# A minibinder against a plant protein-histidine N-methyltransferase

The target was protein-histidine N-methyltransferase from Mesangiospermae.

Target sequence: MESKQSDQAKEEIFRLFDEKPTSGLGFLDAERSLPPPPPPCLEVLASEVSPSAKYTVEPVNIGGLTLFKGRVSTQEVFTLTNSDLVPGKYEGGLKLWEGSLDLITTLSSEMQDGRLSFTGKRVLELGCGHGLPGIFACLKGASLVHFQDFNSEVLQYLTIPNVAVNIEKNSQCLGPDVEEGPVNTETRFFSGDWGEVHHVLSCVCSNEYNIRSRPQLDQAAGYDVILMAETVYSISALPNLYKLIKKCLSYPHGVVYMAAKKYYFGVGGGSRRFLALVEKDGAFVSSLVAEVADGSSNVREVWKLHLK

Starting binder: GLKDLSRKQLRRVVKQAEINIDDFQFMIEDFEKQGEPEAHIQVVKEFLQEQQNLKKEAERLLQ

Computed backbone of the complex, before any changes:
């Protein structure tokens, strides 16, 4: 027999999920073929990208900047490419996720407080989608920003156009008398699975090989900042994501900023699941930098990880 | 009910229940670490039990 206190507790727990987490059989209604294997990892060259027929933008004021959020239709992308895209995951890459905006807000706050600078830094955004956190880093003076996504189509039709529009529009805002924006920021784009994408990342060195066998000056290889928004939703992908971070992060001062929901029902991921894996390994210190609890959705967090 | 499901559908029920059981077990452990109210922990334990019961019944029907 449920009491009023038990009913209230159930309602509070339901707010942690996008839907009631109990024993419905609705998942049986989705008759789906297995997704195809991921394509090989590759670099997507911006010079080879054709404009999307239905690419549109709208402004977002965030982090003390105006960023331009691009949008493309999933249906139009499928039609244009004729590729075997992974439904849901590809659509996730084409949607702006709340975590990207939470991440930018946190990065801006960390910069204002003197804990973070992008000036001259090498930055990697994993699972980039729209790429807005990486674009923010470009506009804040990063020397290099690399964008990674599972699907090359996300890079071709969304990320690359977003980078171009944001750099162009923010350069126009500077005027002739104002210090210009991210001049000479190297932007490169890499598609592929986290288990294999290190083979194509140009800043990656083997963490075992480079740590042990290279002079300290060569150990500047790797990324100074890794940015991740909404990447930790699938429990099966978390070990490969963590291994990739360890391979890519510059030793010893590289940092990771991760924006995610605490829990993702039905797929087993979440910030807390990922951090449990990180904590068990013991190589990183993690700290909660921001928490977003608006009372109407799953609690969202931004975490910072750095090497011990 | 489960009695109306094909053997293929019953196997999917078991697999999904295993995922949900693991999720709820992790949540209980995490709630305990964070000092969450006992009422919240008990709700998640009830969800866990529901999934365990579902898995058990689906497995019985597969025998």
């Amino acid at each position: 027999m449920e009491s009023k206190q038990s009913d209230q507790a159930k309602e509070e727990i339901f707010r942690l999920f996008d839907e009631k987490p109990t024993s419905g059989l609705g998942f049986l209604d989705a008759e789906r073929s297995l997704p195809p294997p991921p394509p090989p990892c590759l670099e997507v060259l911006a010079s080879e990208v054709s404009p999307s027929a239905k690419y549109t933008v709208e402004p977002v004021n965030i982090g003390g900047l105006t960023l331009f959020k691009g949008r493309v239709s999933t249906q139009e992308v499928f039609t244009l490419t004729n590729s075997d895209l992974v439904p849901g995951k590809y659509e996730g890459g084409l949607k702006l996720w709340e975590g990207s905006l939470d991440l930018i807000t946190t990065l801006s706050s960390e910069m204002q407080d003197g804990r973070l600078s992008f000036t001259g830094k090498r930055v990697l955004e994993l699972g980039c989608g729209h790429g807005l956190p990486g674009i923010f880093a470009c506009l804040k003076g990063a020397s290099l920003v690399h964008f990674q996504d599972f699907n090359s189509e996300v890079l071709q039709y969304l990320t690359i156009p977003n980078v171009a529009v944001n750099i162009e529009k923010n350069s126009q805002c500077l005027g002739p008398d104002v210090e210009e924006g991210p001049v000479n920021t190297e932007t490169r784009f890499f598609s592929g699975d986290w288990g294999e994408v290190h083979h194509v990342l140009s800043c990656v060195c083997s963490n075992e090989y480079n740590i042990r066998s290279r002079p300290q000056l060569d150990q500047a290889a790797g990324y100074d900042v890794i940015l991740m928004a909404e990447t930790v939703y699938s429990i099966s992908a978390l070990p490969n994501l963590y291994k990739l971070i360890k391979k890519c992060l510059s030793y010893p001062h590289g940092v990771v900023y991760m924006a995610a929901k605490k829990y993702y029902f039905g797929v087993g991921g979440g910030s807390r699941r990922f951090l449990a894996l990180v904590e068990k390994d013991g190589a990183f210190v993690s700290s909660l930098v921001a928490e977003v609890a608006d009372g109407s959705s799953n609690v969202r967090e931004v975490w910072k990880l750095h090497l011990k | 009910g489960l009695k109306d499901l094909s053997r293929k559908q019953l196997r999917r029920v078991v697999k999904q229940a295993e995922i949900n059981i693991d999720d709820f077990q992790f949540m209980i452990e995490d709630f305990e670490k964070q000092g969450e109210p006992e009422a919240h922990i008990q709700v998640v334990k009830e969800f866990l039990q529901e999934q365990q019961n579902l898995k058990k019944e689906a497995e019985r029907l597969l025998q």

All structures and binding effects described here were predicted by computation, and none is an experimental finding.

## Helix 1 and its neighbors

The first mutant was Q16→A/A39→N. In the starting design, which served as the template, Q16 packed against the target's F27, while A39 in helix 2 only grazed target A9. The pair ranked worse and could not be placed on the target with confidence. Alanine may have left too little side chain against F27, but the two effects could not be separated.

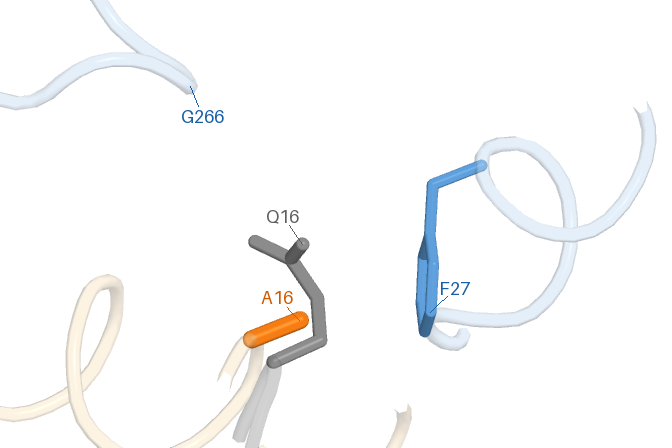
Q16→A beside target F27 and G266, with the old side chain gray, the new one orange and target residues blue, as in all close-ups. Here and below, any dashes link polar atoms that lie close in one sampled model; some don't hold up in repeat predictions, and the text doesn't count them.

I19→A trimmed a helix 1 residue that just brushed target G266. Computed binding stayed about level, and the template was kept. A19 had no consistent partner, although binder L2 picked up target L25. The isoleucine probably contributed little in this pose.

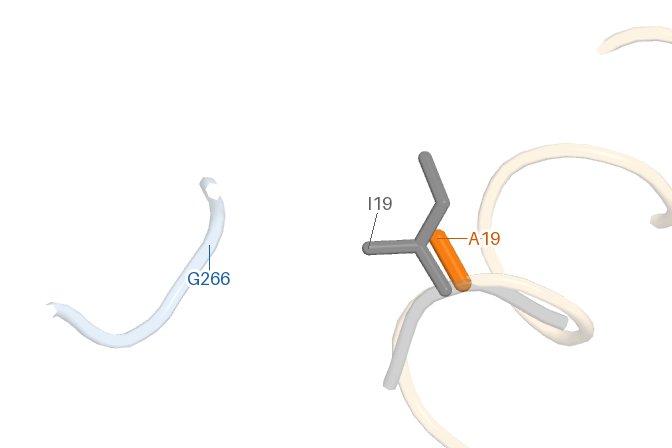
I19→A near target G266.

Q16→I/V44→I put isoleucine both against target F27 and in helix 2, where V44 rested on target I13. This mutant underperformed in silico, with no reliable binding mode. Extra hydrophobic surface was evidently not enough, though either change could have been responsible.

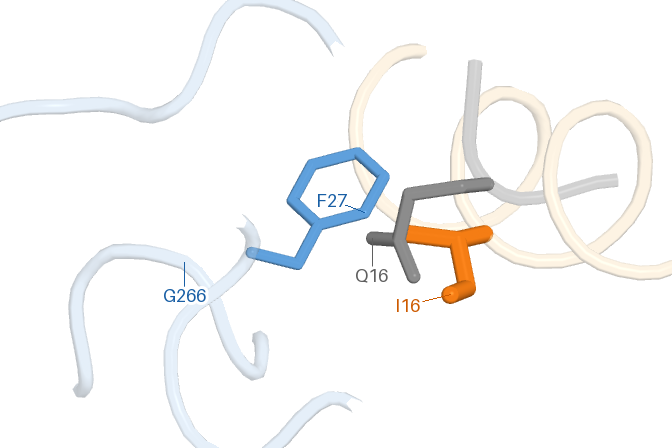
Q16→I with target F27 and G266.

Farther along helix 1, D30→W replaced an aspartate that hydrogen-bonded to target Y263 and lay against R272. Computed binding went down, and the pose became uncertain. A bulky indole cannot stand in for a carboxylate as a hydrogen-bond acceptor, and it may also have crowded this polar site.

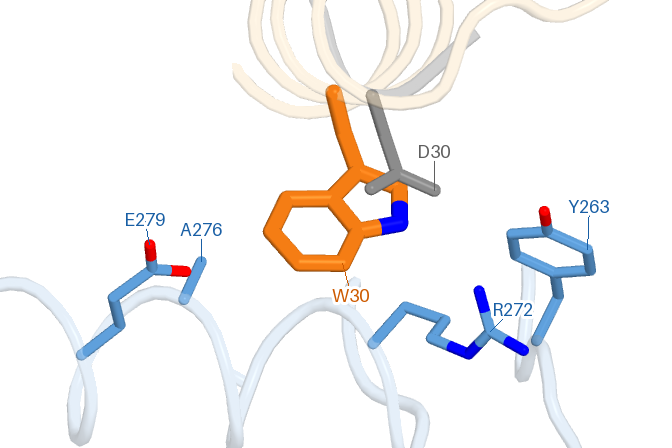
D30→W among target Y263, R272, A276 and E279.

Q16→D changed the glutamine on target F27 by itself. It ranked worse than the template and gave no trustworthy complex. Aspartate is shorter and negatively charged, which plausibly made it a poor neighbor for an aromatic ring.

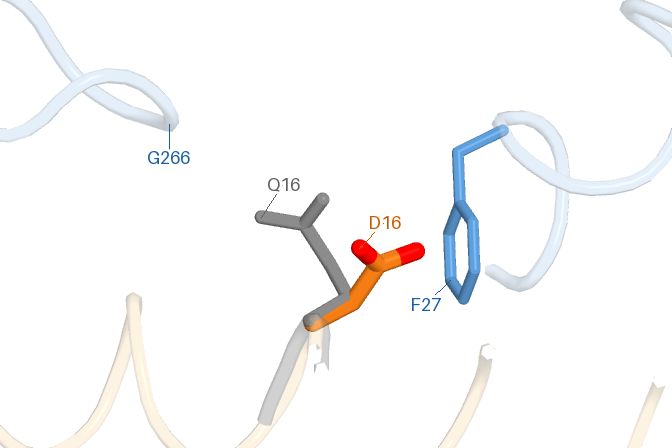
Q16→D, laid onto the earlier design's pose, with target F27 and G266.

Near the end of helix 1, Q34→M removed an amide that hydrogen-bonded to target R272. The ranking hardly moved, so the change was not adopted. M34 made only glancing contact with R272; elsewhere, binder L2 gained target L25 and binder D23 lost its bond to the backbone of target G266. The Q34 hydrogen bond seemed dispensable.

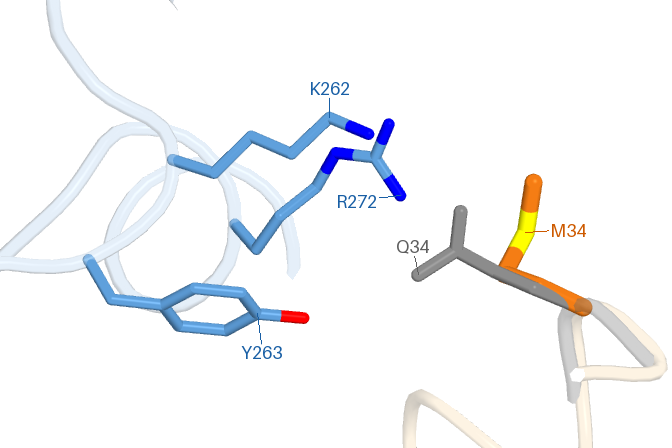
Q34→M near target K262, Y263 and R272.

Q16→Y offered target F27 an aromatic partner in place of glutamine. In silico it underperformed, again without a dependable pose. Since smaller, branched and aromatic replacements had all fared poorly, the site may have needed glutamine's particular combination of reach, flexibility and a neutral polar tip.

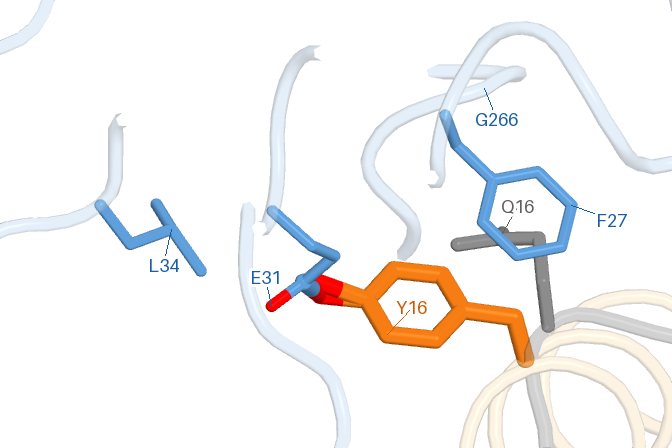
Q16→Y with target F27, E31, L34 and G266.

## The glycine-rich loop and the F27 patch

D23→Q altered a helix 1 aspartate that formed a salt bridge with target R273 and hydrogen-bonded to the backbone of G266 and G268. Computed binding went up sharply, and this mutant became the template. Q23 gave up those interactions, instead bonding to the backbone of target Y264 and G269 and packing on G268. Binder I19 now met target V267, L2 met target L25, and R12 bonded to the backbone of target E31. A glycine-rich loop leaves its backbone accessible, and glutamine, which is longer and can both donate and accept hydrogen bonds, probably matched it better.

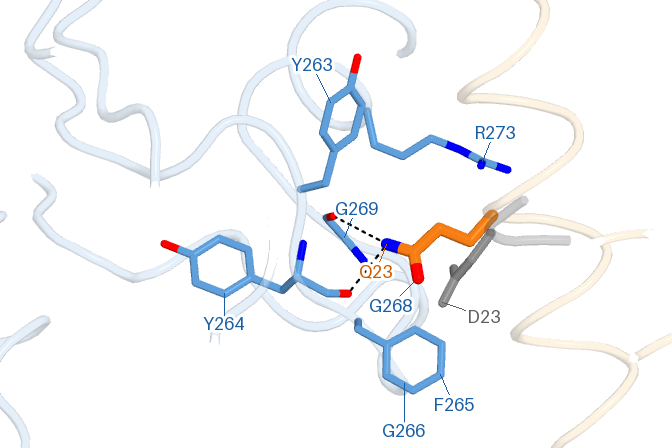
D23→Q with target Y263 to G266, G268, G269 and R273.

R12→H came next, early in helix 1. The arginine hydrogen-bonded to the backbone of target F27, L28 and E31 and leaned on the latter two. Histidine outperformed it in silico and was carried into the template. H12 simply packed on F27 and L28, while binder L54 gained target L25 and binder F24 left target P21. A compact ring may have suited this hydrophobic patch better than a long charged chain, though the contacts alone did not explain the gain.

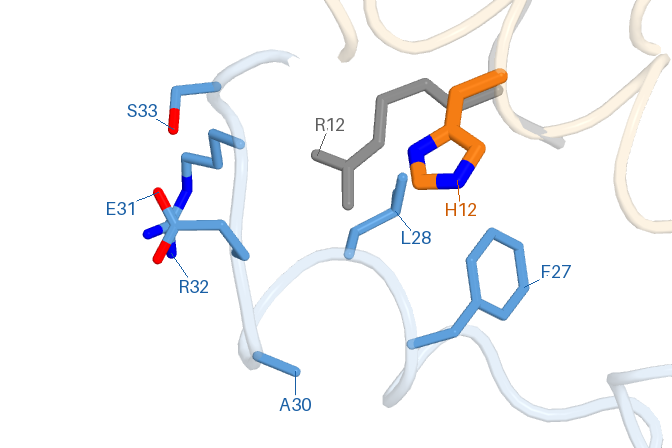
R12→H with target F27, L28 and A30 to S33.

## The hydrophobic face around F14, F17 and Y263

M27→S shortened the helix 1 methionine lying against target F17 and Y263. The mutant ranked far worse, and no convincing complex emerged. Methionine's flexible, nonpolar chain fits well between aromatic rings, and a small polar serine likely left a hole in the middle of the interface.

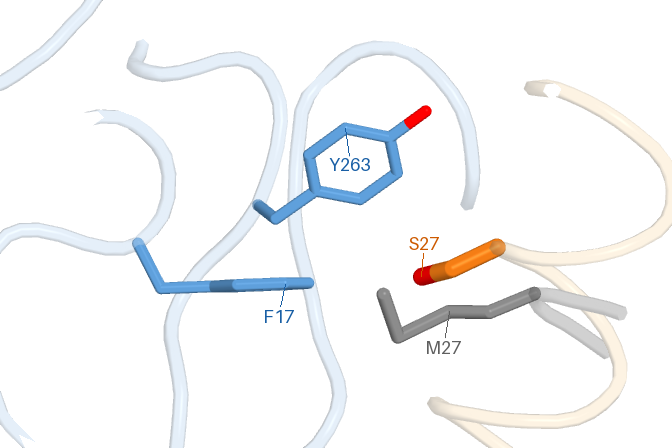
M27→S with target F17 and Y263.

In K8→R/F47→W, the lysine had scarcely reached target S33, while the helix 2 phenylalanine packed on target F14 and P21. Computed binding fell. R8 bonded to the backbone of target R32, and W47 traded F14 for F17 while keeping P21. Binder Q9 gained target L28 and Q23 gained target F265 and R273, but binder H12 came off F27 and L28, and L2 off L25. Those losses may have outweighed the gains, with neither change singled out.

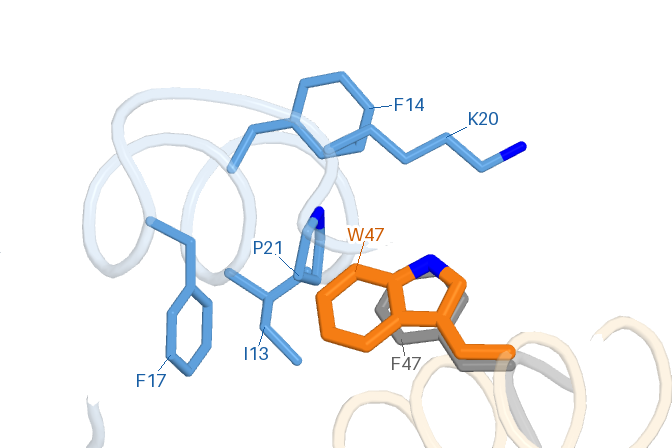
F47→W with target I13, F14, F17, K20 and P21.

F47→H put a smaller, more polar ring where phenylalanine met target F14 and P21. It underperformed by a wide margin in silico. H47 held only P21, and binder N20, F24 and F31 lost their packing on target F265, F17 and I13, respectively. New contacts from binder D22 and Q23 to target R273, and from D30 to target Y263, did not compensate. Histidine probably covered this greasy surface too poorly.

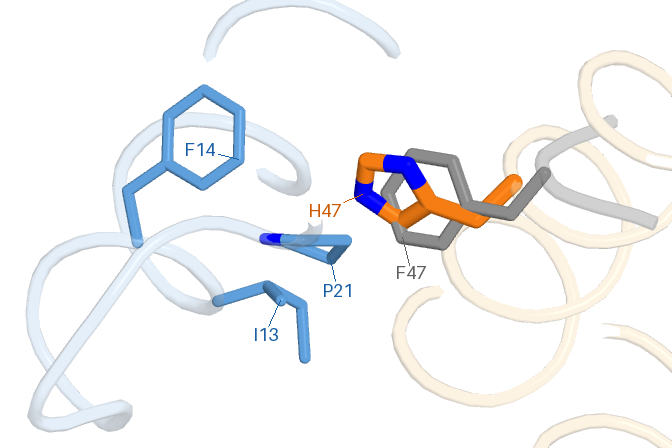
F47→H with target I13, F14 and P21.

F47→W was then tried alone at the same F14 and P21 site. It ranked worse, so tryptophan was enough to cause a decline without K8→R. W47 spread across target I13, F14, F17 and P21, and a few contacts appeared elsewhere, yet binder N20, F24 and F31 lost the same packing as with histidine. Phenylalanine seemed to have the size and nonpolar character that let the rest of the binder seat properly.

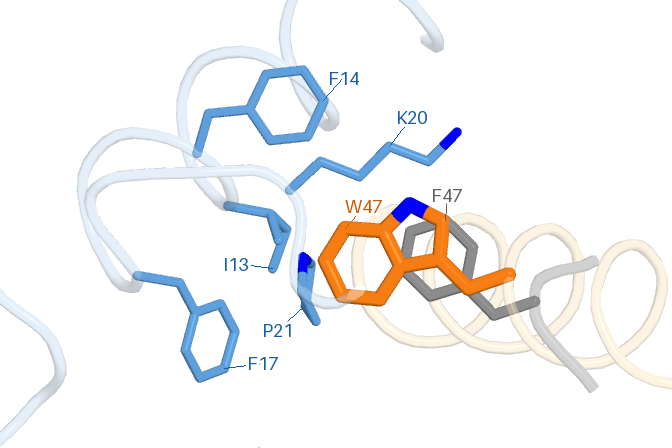
F47→W as a single change, with target I13, F14, F17, K20 and P21.

## Along both helices

V13→I/D22→V changed a valine packed on target F27 and L28 together with an aspartate salt-bridged to target R273. Computed binding dropped steeply, leaving no credible pose. Loss of the charge pair, crowding at F27, or both could have been the cause.

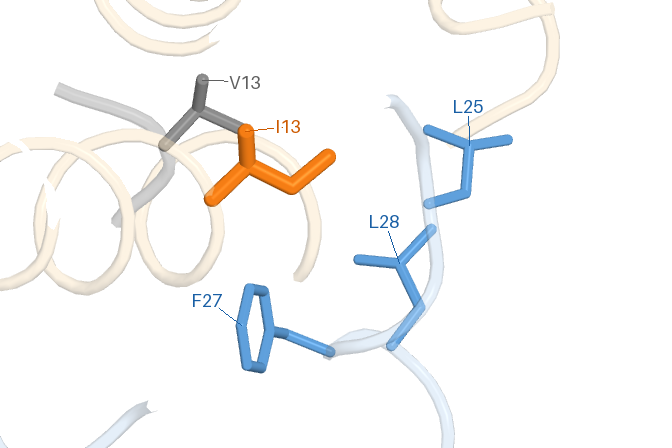
V13→I with target L25, F27 and L28.

Q16→R/Q23→N replaced the glutamines facing the glycine-rich loop. In this template Q16 touched target F27 and G266 and bonded to the G266 backbone, while Q23 lay on G268 and bonded to the backbone of Y264 and G269. The mutant ranked far worse, and its placement was unreliable. Asparagine, like the original aspartate, may have been too short, but position 16 had also tolerated no earlier replacement, so the cause remained open.

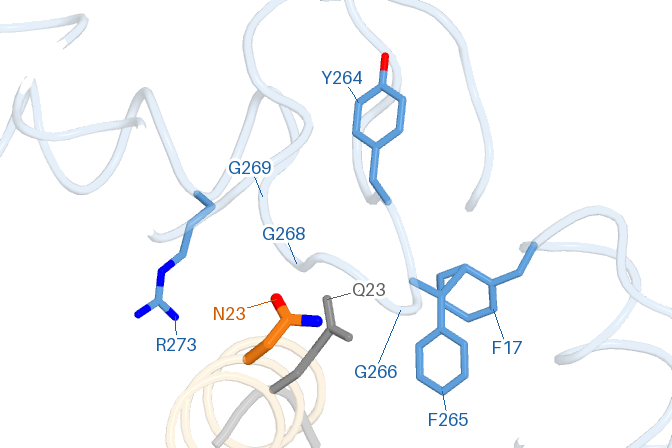
Q23→N with target F17, Y264 to G266, G268, G269 and R273.

Q34→I/L54→M paired a glutamine that by now had no stable target partner with a helix 2 leucine resting on target L25. Together they outperformed the template in silico, and both were kept. I34 lightly touched target R272, and M54 packed on target S23 instead of L25. Binder D30 gained a salt bridge with R272, and Q9 gained target L28. These adjustments may have seated both ends of helix 1 better, but neither change could be credited alone.

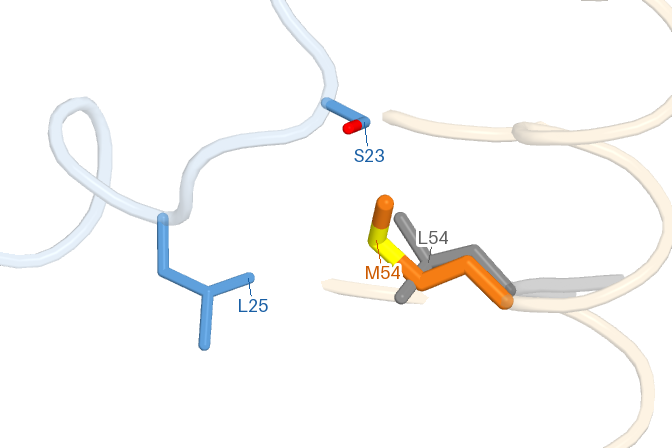
L54→M with target S23 and L25.

## What this target wants from a binder

The best design carried R12→H/D23→Q/Q34→I/L54→M. It ranked far better than the start, with a confidently predicted interface.

Final binder: GLKDLSRKQLRHVVKQAEINIDQFQFMIEDFEKIGEPEAHIQVVKEFLQEQQNMKKEAERLLQ

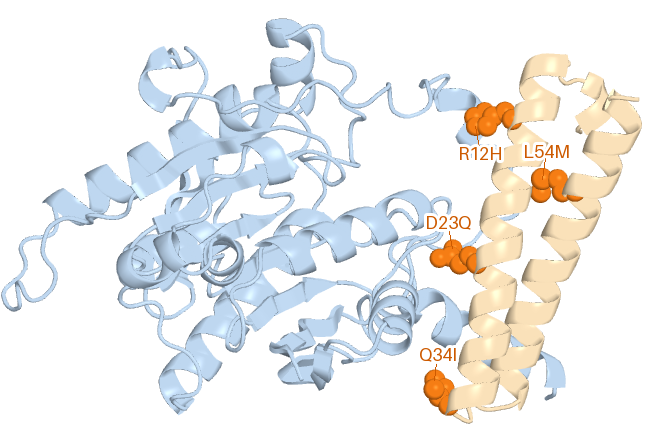
The final complex, with the target pale blue, the binder pale orange and the side chains that differ from the start as orange spheres.

The predictions favored a hydrophobic center, with binder F24, M27, F31 and F47 covering target I13, F14, F17, P21, Y263 and F265. Methionine was preferred to serine at 27, and phenylalanine to both histidine and tryptophan at 47. Binder F26, H40, V43 and V44 extended this packing, though none was tested alone.

At the target's glycine-rich loop, the predictions favored neutral amides long enough to reach the backbone. Glutamine at 23 brought the largest computed gain despite sacrificing a salt bridge, and every mutant lacking Q16 ranked worse. Against target F27 and L28, histidine at 12 was preferred to arginine.

Along the charged edge, the best design paired binder D22 with target R273, D30 with R272 and K33 with E279, and mutants replacing D22 or D30 with hydrophobic residues fared poorly. Position 34 appeared tolerant, as did 19 when tested early, while I34 and M54 were supported only as a pair. Overall, the predictions argued against small polar residues in the hydrophobic center, against removing the acids beside the target's arginines, and against large aromatics at 16 or 30.